# Tuning an antibody Fv against an ArsR-type protein

The target is a bacterial HTH arsR-type domain-containing protein.

Target sequence: MNLLKINKVLANQTRLDILKWLKNPEKNFPPHQDIKHFDFGVCVNNIRDKSGLSQSTISLYMSTMENVKLVILTRVGKWSYYKRNEETIANYLAEISKQLI

Starting Fv, with its heavy chain (HC) and light chain (LC) each numbered sequentially: VH: EVQLVESGGGLVQPGGSLRLSCAASGFTSYVYSSNWVRQAPGKGLEWVGEIALEGYTTTTHYAESVKGRFTISRDDSKNSLYLQMNSLKTEDTAVYYCAREYYEYVPATGTYVSGFPWGQGTTVTVSS VL: DIVMTQTPLSLSVTPGQPASISCKSSQSVEDDMGFSLLNWVLQKPGQSPQRLIYEASNRDSGVPDRFSGSGSGTDFTLKISRVEAEDVGVYYCMQYLSKYTFGQGTKLEIK

Folding the sequences together gives this model.
Amino acid sequence: MNLLKINKVLANQTRLDILKWLKNPEKNFPPHQDIKHFDFGVCVNNIRDKSGLSQSTISLYMSTMENVKLVILTRVGKWSYYKRNEETIANYLAEISKQLI
Amino acid sequence: EVQLVESGGGLVQPGGSLRLSCAASGFTSYVYSSNWVRQAPGKGLEWVGEIALEGYTTTTHYAESVKGRFTISRDDSKNSLYLQMNSLKTEDTAVYYCAREYYEYVPATGTYVSGFPWGQGTTVTVSS
Amino acid sequence: DIVMTQTPLSLSVTPGQPASISCKSSQSVEDDMGFSLLNWVLQKPGQSPQRLIYEASNRDSGVPDRFSGSGSGTDFTLKISRVEAEDVGVYYCMQYLSKYTFGQGTKLEIK
Repeated sequence: MNLLKINKVLANQTRLDILKWLKNPEKNFPPHQDIKHFDFGVCVNNIRDKSGLSQSTISLYMSTMENVKLVILTRVGKWSYYKRNEETIANYLAEISKQLI
Repeated sequence: EVQLVESGGGLVQPGGSLRLSCAASGFTSYVYSSNWVRQAPGKGLEWVGEIALEGYTTTTHYAESVKGRFTISRDDSKNSLYLQMNSLKTEDTAVYYCAREYYEYVPATGTYVSGFPWGQGTTVTVSS
Repeated sequence: DIVMTQTPLSLSVTPGQPASISCKSSQSVEDDMGFSLLNWVLQKPGQSPQRLIYEASNRDSGVPDRFSGSGSGTDFTLKISRVEAEDVGVYYCMQYLSKYTFGQGTKLEIK
């Protein structure tokens, strides 16, 4: 685990906000018209809409978080769905605690 | 395994109507894209249209050659896809295939299994 | 519409020899996330089509590893490292970025 790389990714308020939103997708995102669950996570278009950022910026942010394994991408046809990687987040918190405490 | 079976093909006169069905079996996951594709005798494959997830909605798209005459719908309670064909023309003569993309979540591995099965096809002949 | 052009339109291959099929699109089939939205589909004689490759290079489940896809943007290639008798059929590329369009097909035969 590269803590410095993860710290640099988390040093952005919008990326932090995205992780917080993905913790409770039912509370933060409207359900799809015909699908009432978030089993694959949240579609990148919904994350873009909530963030108010451009498609290119959100694509970069989500790619950046995925590269350090903070989120998990699932491709469904041509659509990108993201959810939190709880294992990475738990391991990150444990390693930070180990090094600073 | 997911299997698709088309039905409803037949012989019809120009200007007539037919309704094709595509029933899925063995299906336990969500279908994210459902397509109709046709193949005229001795010709290549031609996409007819889709019903698919798009953002917050499910939308339909059609090839220009069938727009306004054909309507795709689905009934998730029956795992079925439909193609309503109106104002049929002789150039609509083809074998019609359904093809549906699905995903199934595998909790044990935290991964997804996917597939894009095609049915066996049903023959539509439009002839006077 | 995005036009898909395949070459060659016909191949005759000795069993065990490689085969290569080219597919060119009239415009990029890359989406906003950088994925090339290109499928390769095989229709064996008397059978329904089946998807072999999605997103230009990913094999579908159950597809032998002798099949490989490559390319990006507008230029794509399907390769079969060692052709077998069961590989006979018509191979189509298909873009799914904007409405779906197929190439003309490439008929592969054993000689």

All structures and effects on binding here are computational predictions, not measurements.

## 1. LC Phe35Gln

LC Phe35Gln, in CDR-L1, is predicted to destabilize the complex severely. The phenylalanine rests against target Arg75, whereas the glutamine candidate cannot be placed reliably on the target. An aromatic face probably suits the arginine better than a flexible amide does. The starting design remains the parent sequence.

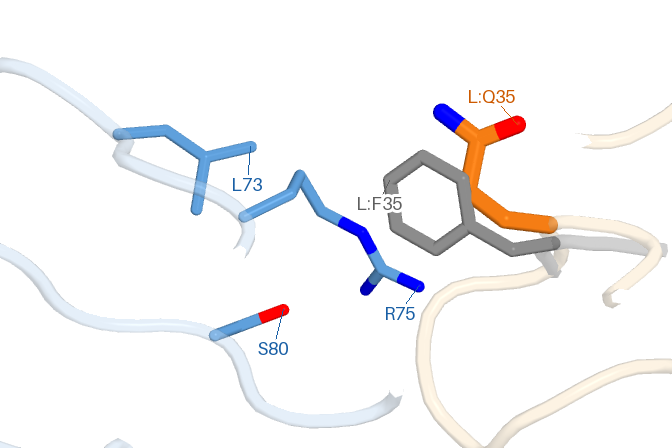
LC Phe35Gln, with the old side chain in gray, the new one in orange, and target Leu73, Arg75 and Ser80 in blue. Here and below, any dashes link polar atoms that lie close in one sampled model; the text counts only contacts that most of the models share.

## 2. HC Thr111Ser

HC Thr111Ser leaves predicted binding about the same. Neither side chain at this CDR-H3 position keeps a consistent contact with the target, which may be why losing a methyl group matters so little. Threonine stays.

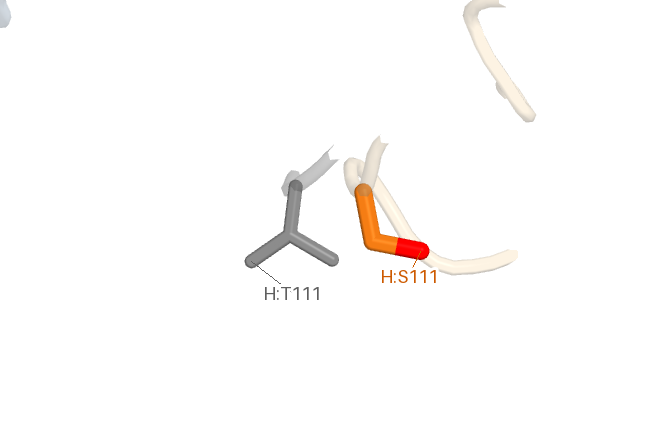
HC Thr111Ser, with no target residue near enough to draw.

## 3. HC Tyr30Val and HC Tyr112Asn

Together, HC Tyr30Val and HC Tyr112Asn rank level with the parent sequence. In CDR-H1, valine preserves the contact with target Ile35. In CDR-H3, the tyrosine lies against target Phe40 and Thr74 and hydrogen bonds to Lys83, while asparagine only hydrogen bonds to Thr74. LC Phe35 also picks up target Leu73. Gains and losses may offset each other, and neither mutation is kept.

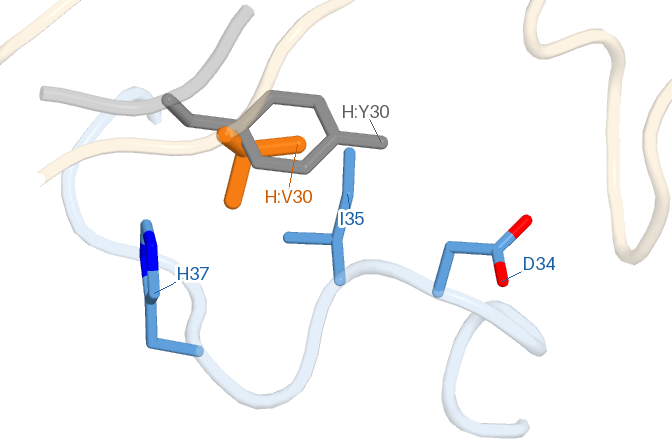
HC Tyr30Val beside target Asp34, Ile35 and His37.

## 4. HC Tyr103Ile

HC Tyr103Ile is expected to enhance affinity and joins the parent sequence. This CDR-H3 tyrosine spans target Phe40, Arg75 and Val76, while isoleucine here touches just Val76. Meanwhile, HC Tyr32 leaves target Phe40 and settles against Gly77, hydrogen bonding to its backbone. A compact, branched side chain may let the neighboring loop fit more closely.

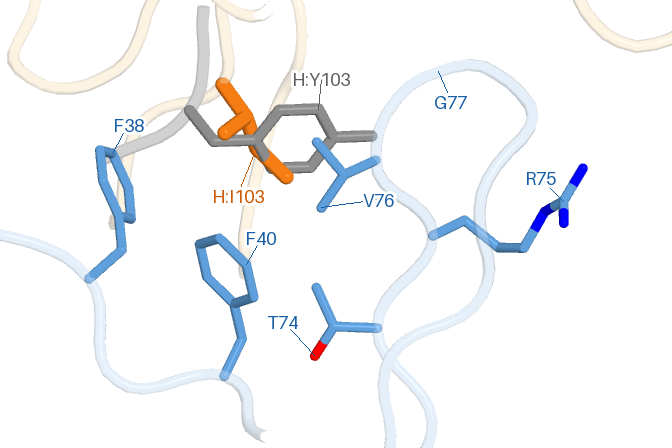
HC Tyr103Ile among target Phe38, Phe40 and Thr74 through Gly77.

## 5. HC Gly55Pro

In CDR-H2, HC Gly55Pro is predicted to boost binding and is carried forward. Glycine only grazes target Cys43 and Tyr81, but the proline ring nestles against Cys43, Asn45 and Trp79.

Its neighbors gain too: HC Leu53 reaches target Tyr81, the HC Glu54 backbone hydrogen bonds to target His32, and HC Thr57 hydrogen bonds to target Gln33. Proline plausibly both fills a hollow and holds the loop in a useful shape.

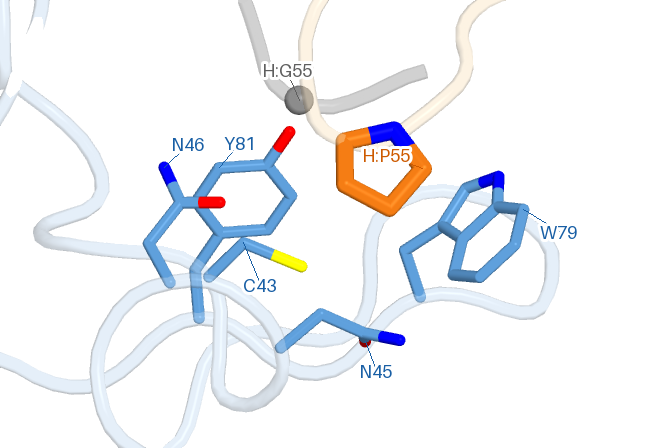
HC Gly55Pro with target Cys43, Asn45, Trp79 and Tyr81.

## 6. HC Thr58Lys

HC Thr58Lys brings a large predicted loss and is dropped. Threonine hydrogen bonds to target Asp34 through its side chain and backbone, whereas lysine hardly meets that residue. HC Tyr30 gains target Val76, but CDR-H2 loses contact with target Tyr81 and Asn45, along with its backbone pairing to Gln33. Although lysine offers a complementary charge, the aspartate seems better served by a short, well-placed hydroxyl.

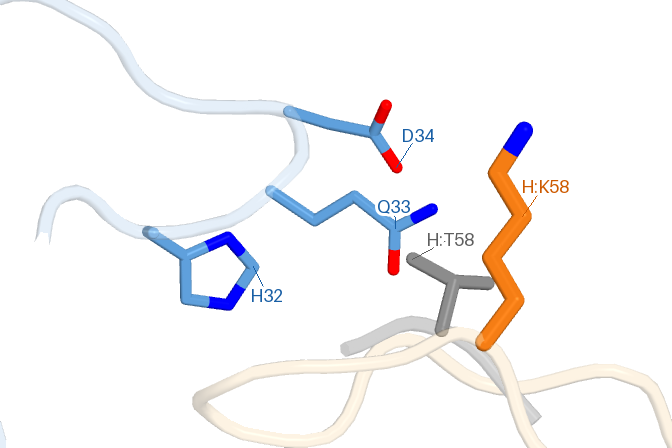
HC Thr58Lys next to target His32, Gln33 and Asp34.

## 7. HC Leu53Ile

The ranking holds steady with HC Leu53Ile. Isoleucine keeps the contacts with target His32 and Ile35 and the backbone hydrogen bond to Trp79, giving up only Tyr81. That contact appears dispensable when the rest of CDR-H2 stays in place. The parent sequence retains leucine.

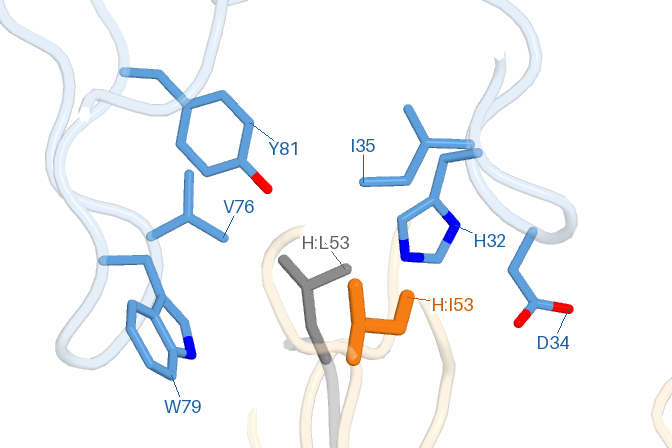
HC Leu53Ile amid target His32, Ile35, Trp79 and Tyr81.

## 8. HC Tyr30Ile

HC Tyr30Ile makes no clear difference to expected affinity and is not adopted. The tyrosine now touches target Ile35 and Phe40, while isoleucine touches only Phe40, and HC Leu53 slips off target Tyr81. As the earlier valine also suggests, a smaller hydrophobic side chain seems sufficient here.

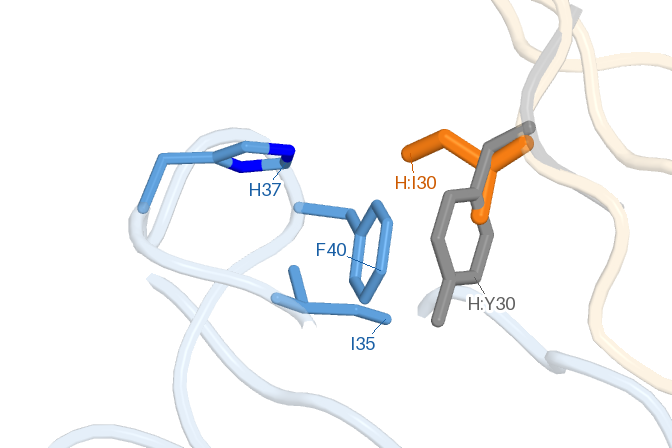
HC Tyr30Ile near target Ile35, His37 and Phe40.

## 9. HC Tyr56Leu and LC Asp31Glu

The candidate combining HC Tyr56Leu and LC Asp31Glu ranks better and becomes the parent sequence. In CDR-H2, leucine retains the contacts with target Pro30 and Asn46 and the backbone pairing with Gln33, but lacks tyrosine's hydrogen bond to Asp49. In CDR-L1, glutamate preserves the salt bridge to target Arg75. Elsewhere, LC Asp32 loses a backbone hydrogen bond to target Ser59, and LC Tyr96 leaves target Lys78.

These contacts do not explain the improvement, and neither mutation can be credited alone.

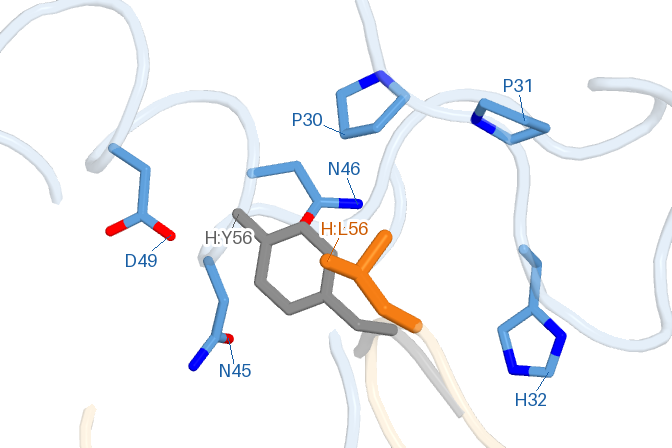
HC Tyr56Leu with target Pro30, Asn46 and Asp49.

## 10. HC Glu54Asp

HC Glu54Asp is expected to reduce affinity sharply, so glutamate stays. Aspartate still lies against target Trp79 and adds a hydrogen bond to it, but the backbone bond to target His32 disappears.

Next door, HC Leu53 gains target Asp34 while losing His32, Tyr81 and its backbone bond to Trp79, and HC Pro55 pairs with the backbone of target Gln33. Shortening the side chain by one methylene apparently shifts the loop, even with the charge conserved.

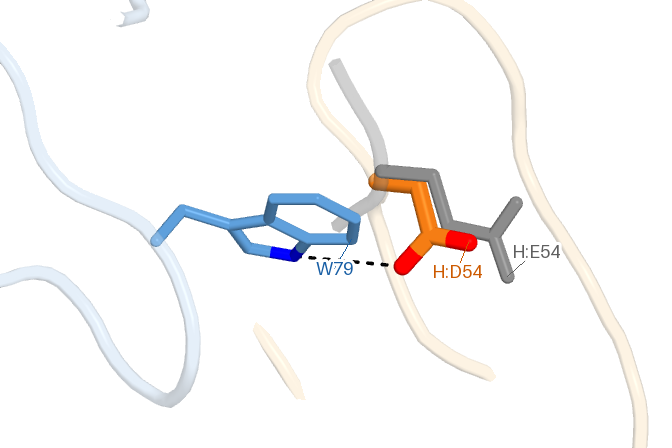
HC Glu54Asp beside target Trp79.

## 11. LC Glu31Trp

LC Glu31Trp is predicted to diminish binding and is set aside. Tryptophan trades the salt bridge with target Arg75 for contact with Lys78 and Trp79. LC Asp32 gains a backbone hydrogen bond to target Gln55, while HC Ile103 loses target Val76. The added surface probably cannot replace the charge pairing that either acidic residue provides.

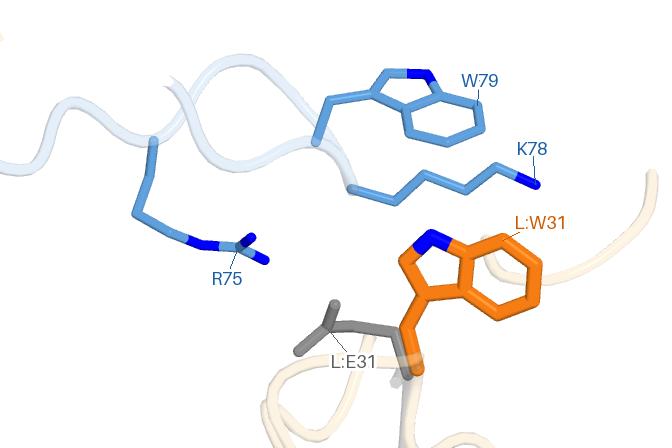
LC Glu31Trp with target Arg75, Lys78 and Trp79.

## 12. LC Asp32Met

With LC Asp32Met, predicted stability is essentially unchanged. Methionine keeps this CDR-L1 position against target Gln55, reaches Val44 and makes a backbone hydrogen bond to Ser59. Neighboring LC Met33 loses target Tyr82, which may cancel any benefit. Aspartate remains.

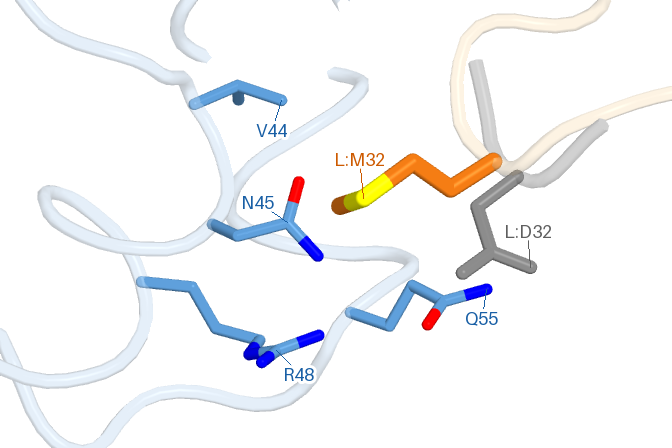
LC Asp32Met near target Val44, Asn45, Arg48 and Gln55.

## 13. HC Leu53Tyr and LC Phe35Asp

Pairing HC Leu53Tyr with LC Phe35Asp gives a candidate that ranks far worse, and both are discarded. Tyrosine retains target His32, Ile35 and the backbone bond to Trp79 but loses Tyr81. Aspartate stays against target Arg75 and forms a salt bridge with it, but gives up Leu73.

Removing the LC Phe35 ring is a plausible cause, given the glutamine result. The bulkier residue at HC 53 could also contribute, and this candidate cannot separate the two.

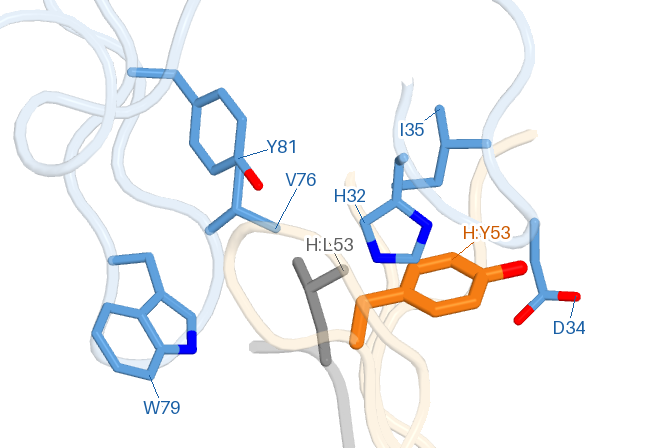
HC Leu53Tyr amid target His32, Ile35, Trp79 and Tyr81.

## 14. HC Pro55Gly

The reversion HC Pro55Gly is predicted to destabilize the complex greatly. Glycine makes a backbone hydrogen bond to target Tyr81 in place of the ring's contacts with Cys43, Asn45 and Trp79. HC Leu53, Glu54 and Thr57 all let go of target His32, while HC Leu56 and Thr58 find new contacts along target Pro31 to Gln33. This supports the idea that proline organizes CDR-H2, and it stays.

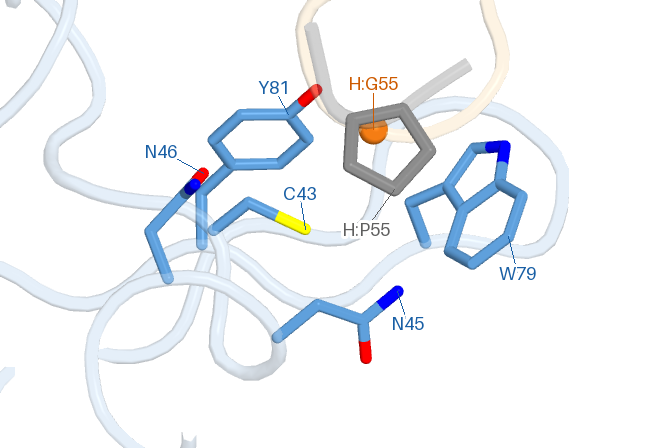
HC Pro55Gly with target Cys43, Asn45, Trp79 and Tyr81.

## 15. HC Tyr32Ser

HC Tyr32Ser, in CDR-H1, ranks on a par with the parent sequence and is not kept. Serine holds target Val76 but no longer reaches Gly77, and HC Leu53 loses target Tyr81. New hydrogen bonds from HC Tyr30 to the backbone of target His37 and Asp39 may compensate.

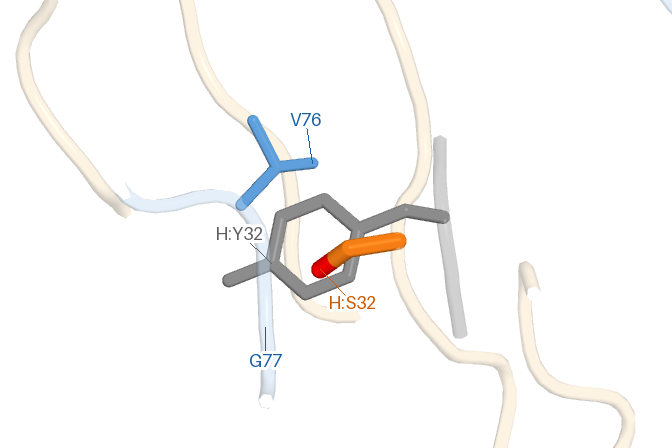
HC Tyr32Ser beside target Val76 and Gly77.

## 16. HC Tyr112Trp

HC Tyr112Trp yields neither a predicted gain nor a loss. Tryptophan covers target Phe40 and Thr74 as tyrosine does, and leans on Asp39 instead of hydrogen bonding to its backbone. HC Ile103 loses target Val76. The larger ring seems to fit without adding much, so tyrosine remains.

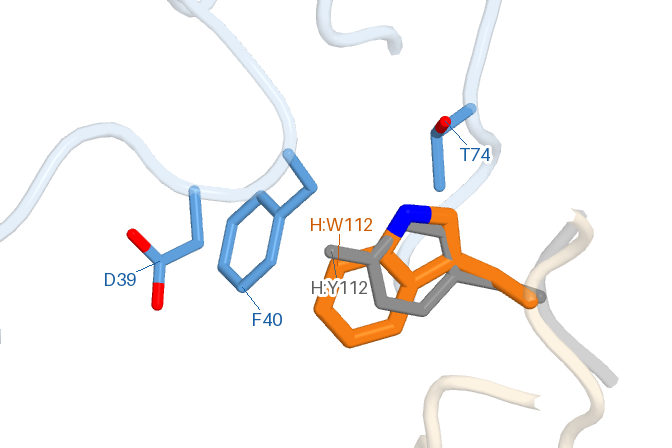
HC Tyr112Trp against target Asp39, Phe40 and Thr74.

## What this target wants from a binder

The best design is candidate 9, which carries HC Gly55Pro, HC Tyr56Leu, HC Tyr103Ile and LC Asp31Glu. It ranks far better than the start, and its interface is predicted with confidence.

Final sequence: VH: EVQLVESGGGLVQPGGSLRLSCAASGFTSYVYSSNWVRQAPGKGLEWVGEIALEPLTTTTHYAESVKGRFTISRDDSKNSLYLQMNSLKTEDTAVYYCAREYIEYVPATGTYVSGFPWGQGTTVTVSS VL: DIVMTQTPLSLSVTPGQPASISCKSSQSVEEDMGFSLLNWVLQKPGQSPQRLIYEASNRDSGVPDRFSGSGSGTDFTLKISRVEAEDVGVYYCMQYLSKYTFGQGTKLEIK

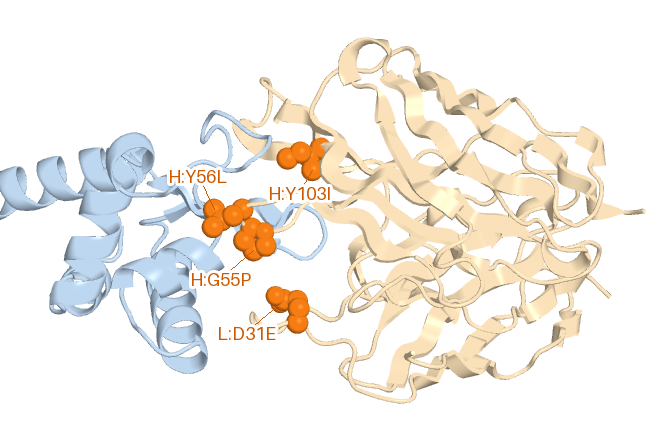
The final complex, with the target in pale blue, the binder in pale orange and the side chains that differ from the start as orange spheres.

The predictions favor a precisely shaped CDR-H2 against target His32 to Ile35 and Trp79. That means an aliphatic residue at HC 53, glutamate at HC 54, proline at HC 55 and threonine at HC 58 to hydrogen bond with target Asp34. Leucine suits HC 56 beside target Pro30, though its predicted gain comes only in combination with LC Asp31Glu.

Around target Arg75, they favor an acidic residue at LC 31 and an aromatic ring at LC 35, alongside a salt bridge from LC Glu55, which is never varied. At HC 103, compact isoleucine is preferred to tyrosine, and it touches target Phe40 and Val76 in the final model. HC 30, 32, 111 and 112 and LC 32 tolerate the substitutions tried, with no clear benefit.

The predictions argue against making HC 55 flexible, shortening HC Glu54, placing lysine at HC 58, trading the LC 31 salt bridge for bulk, or replacing the LC 35 ring with a polar side chain. On this surface, a matching charge appears to help only when the side chain's length and shape also fit.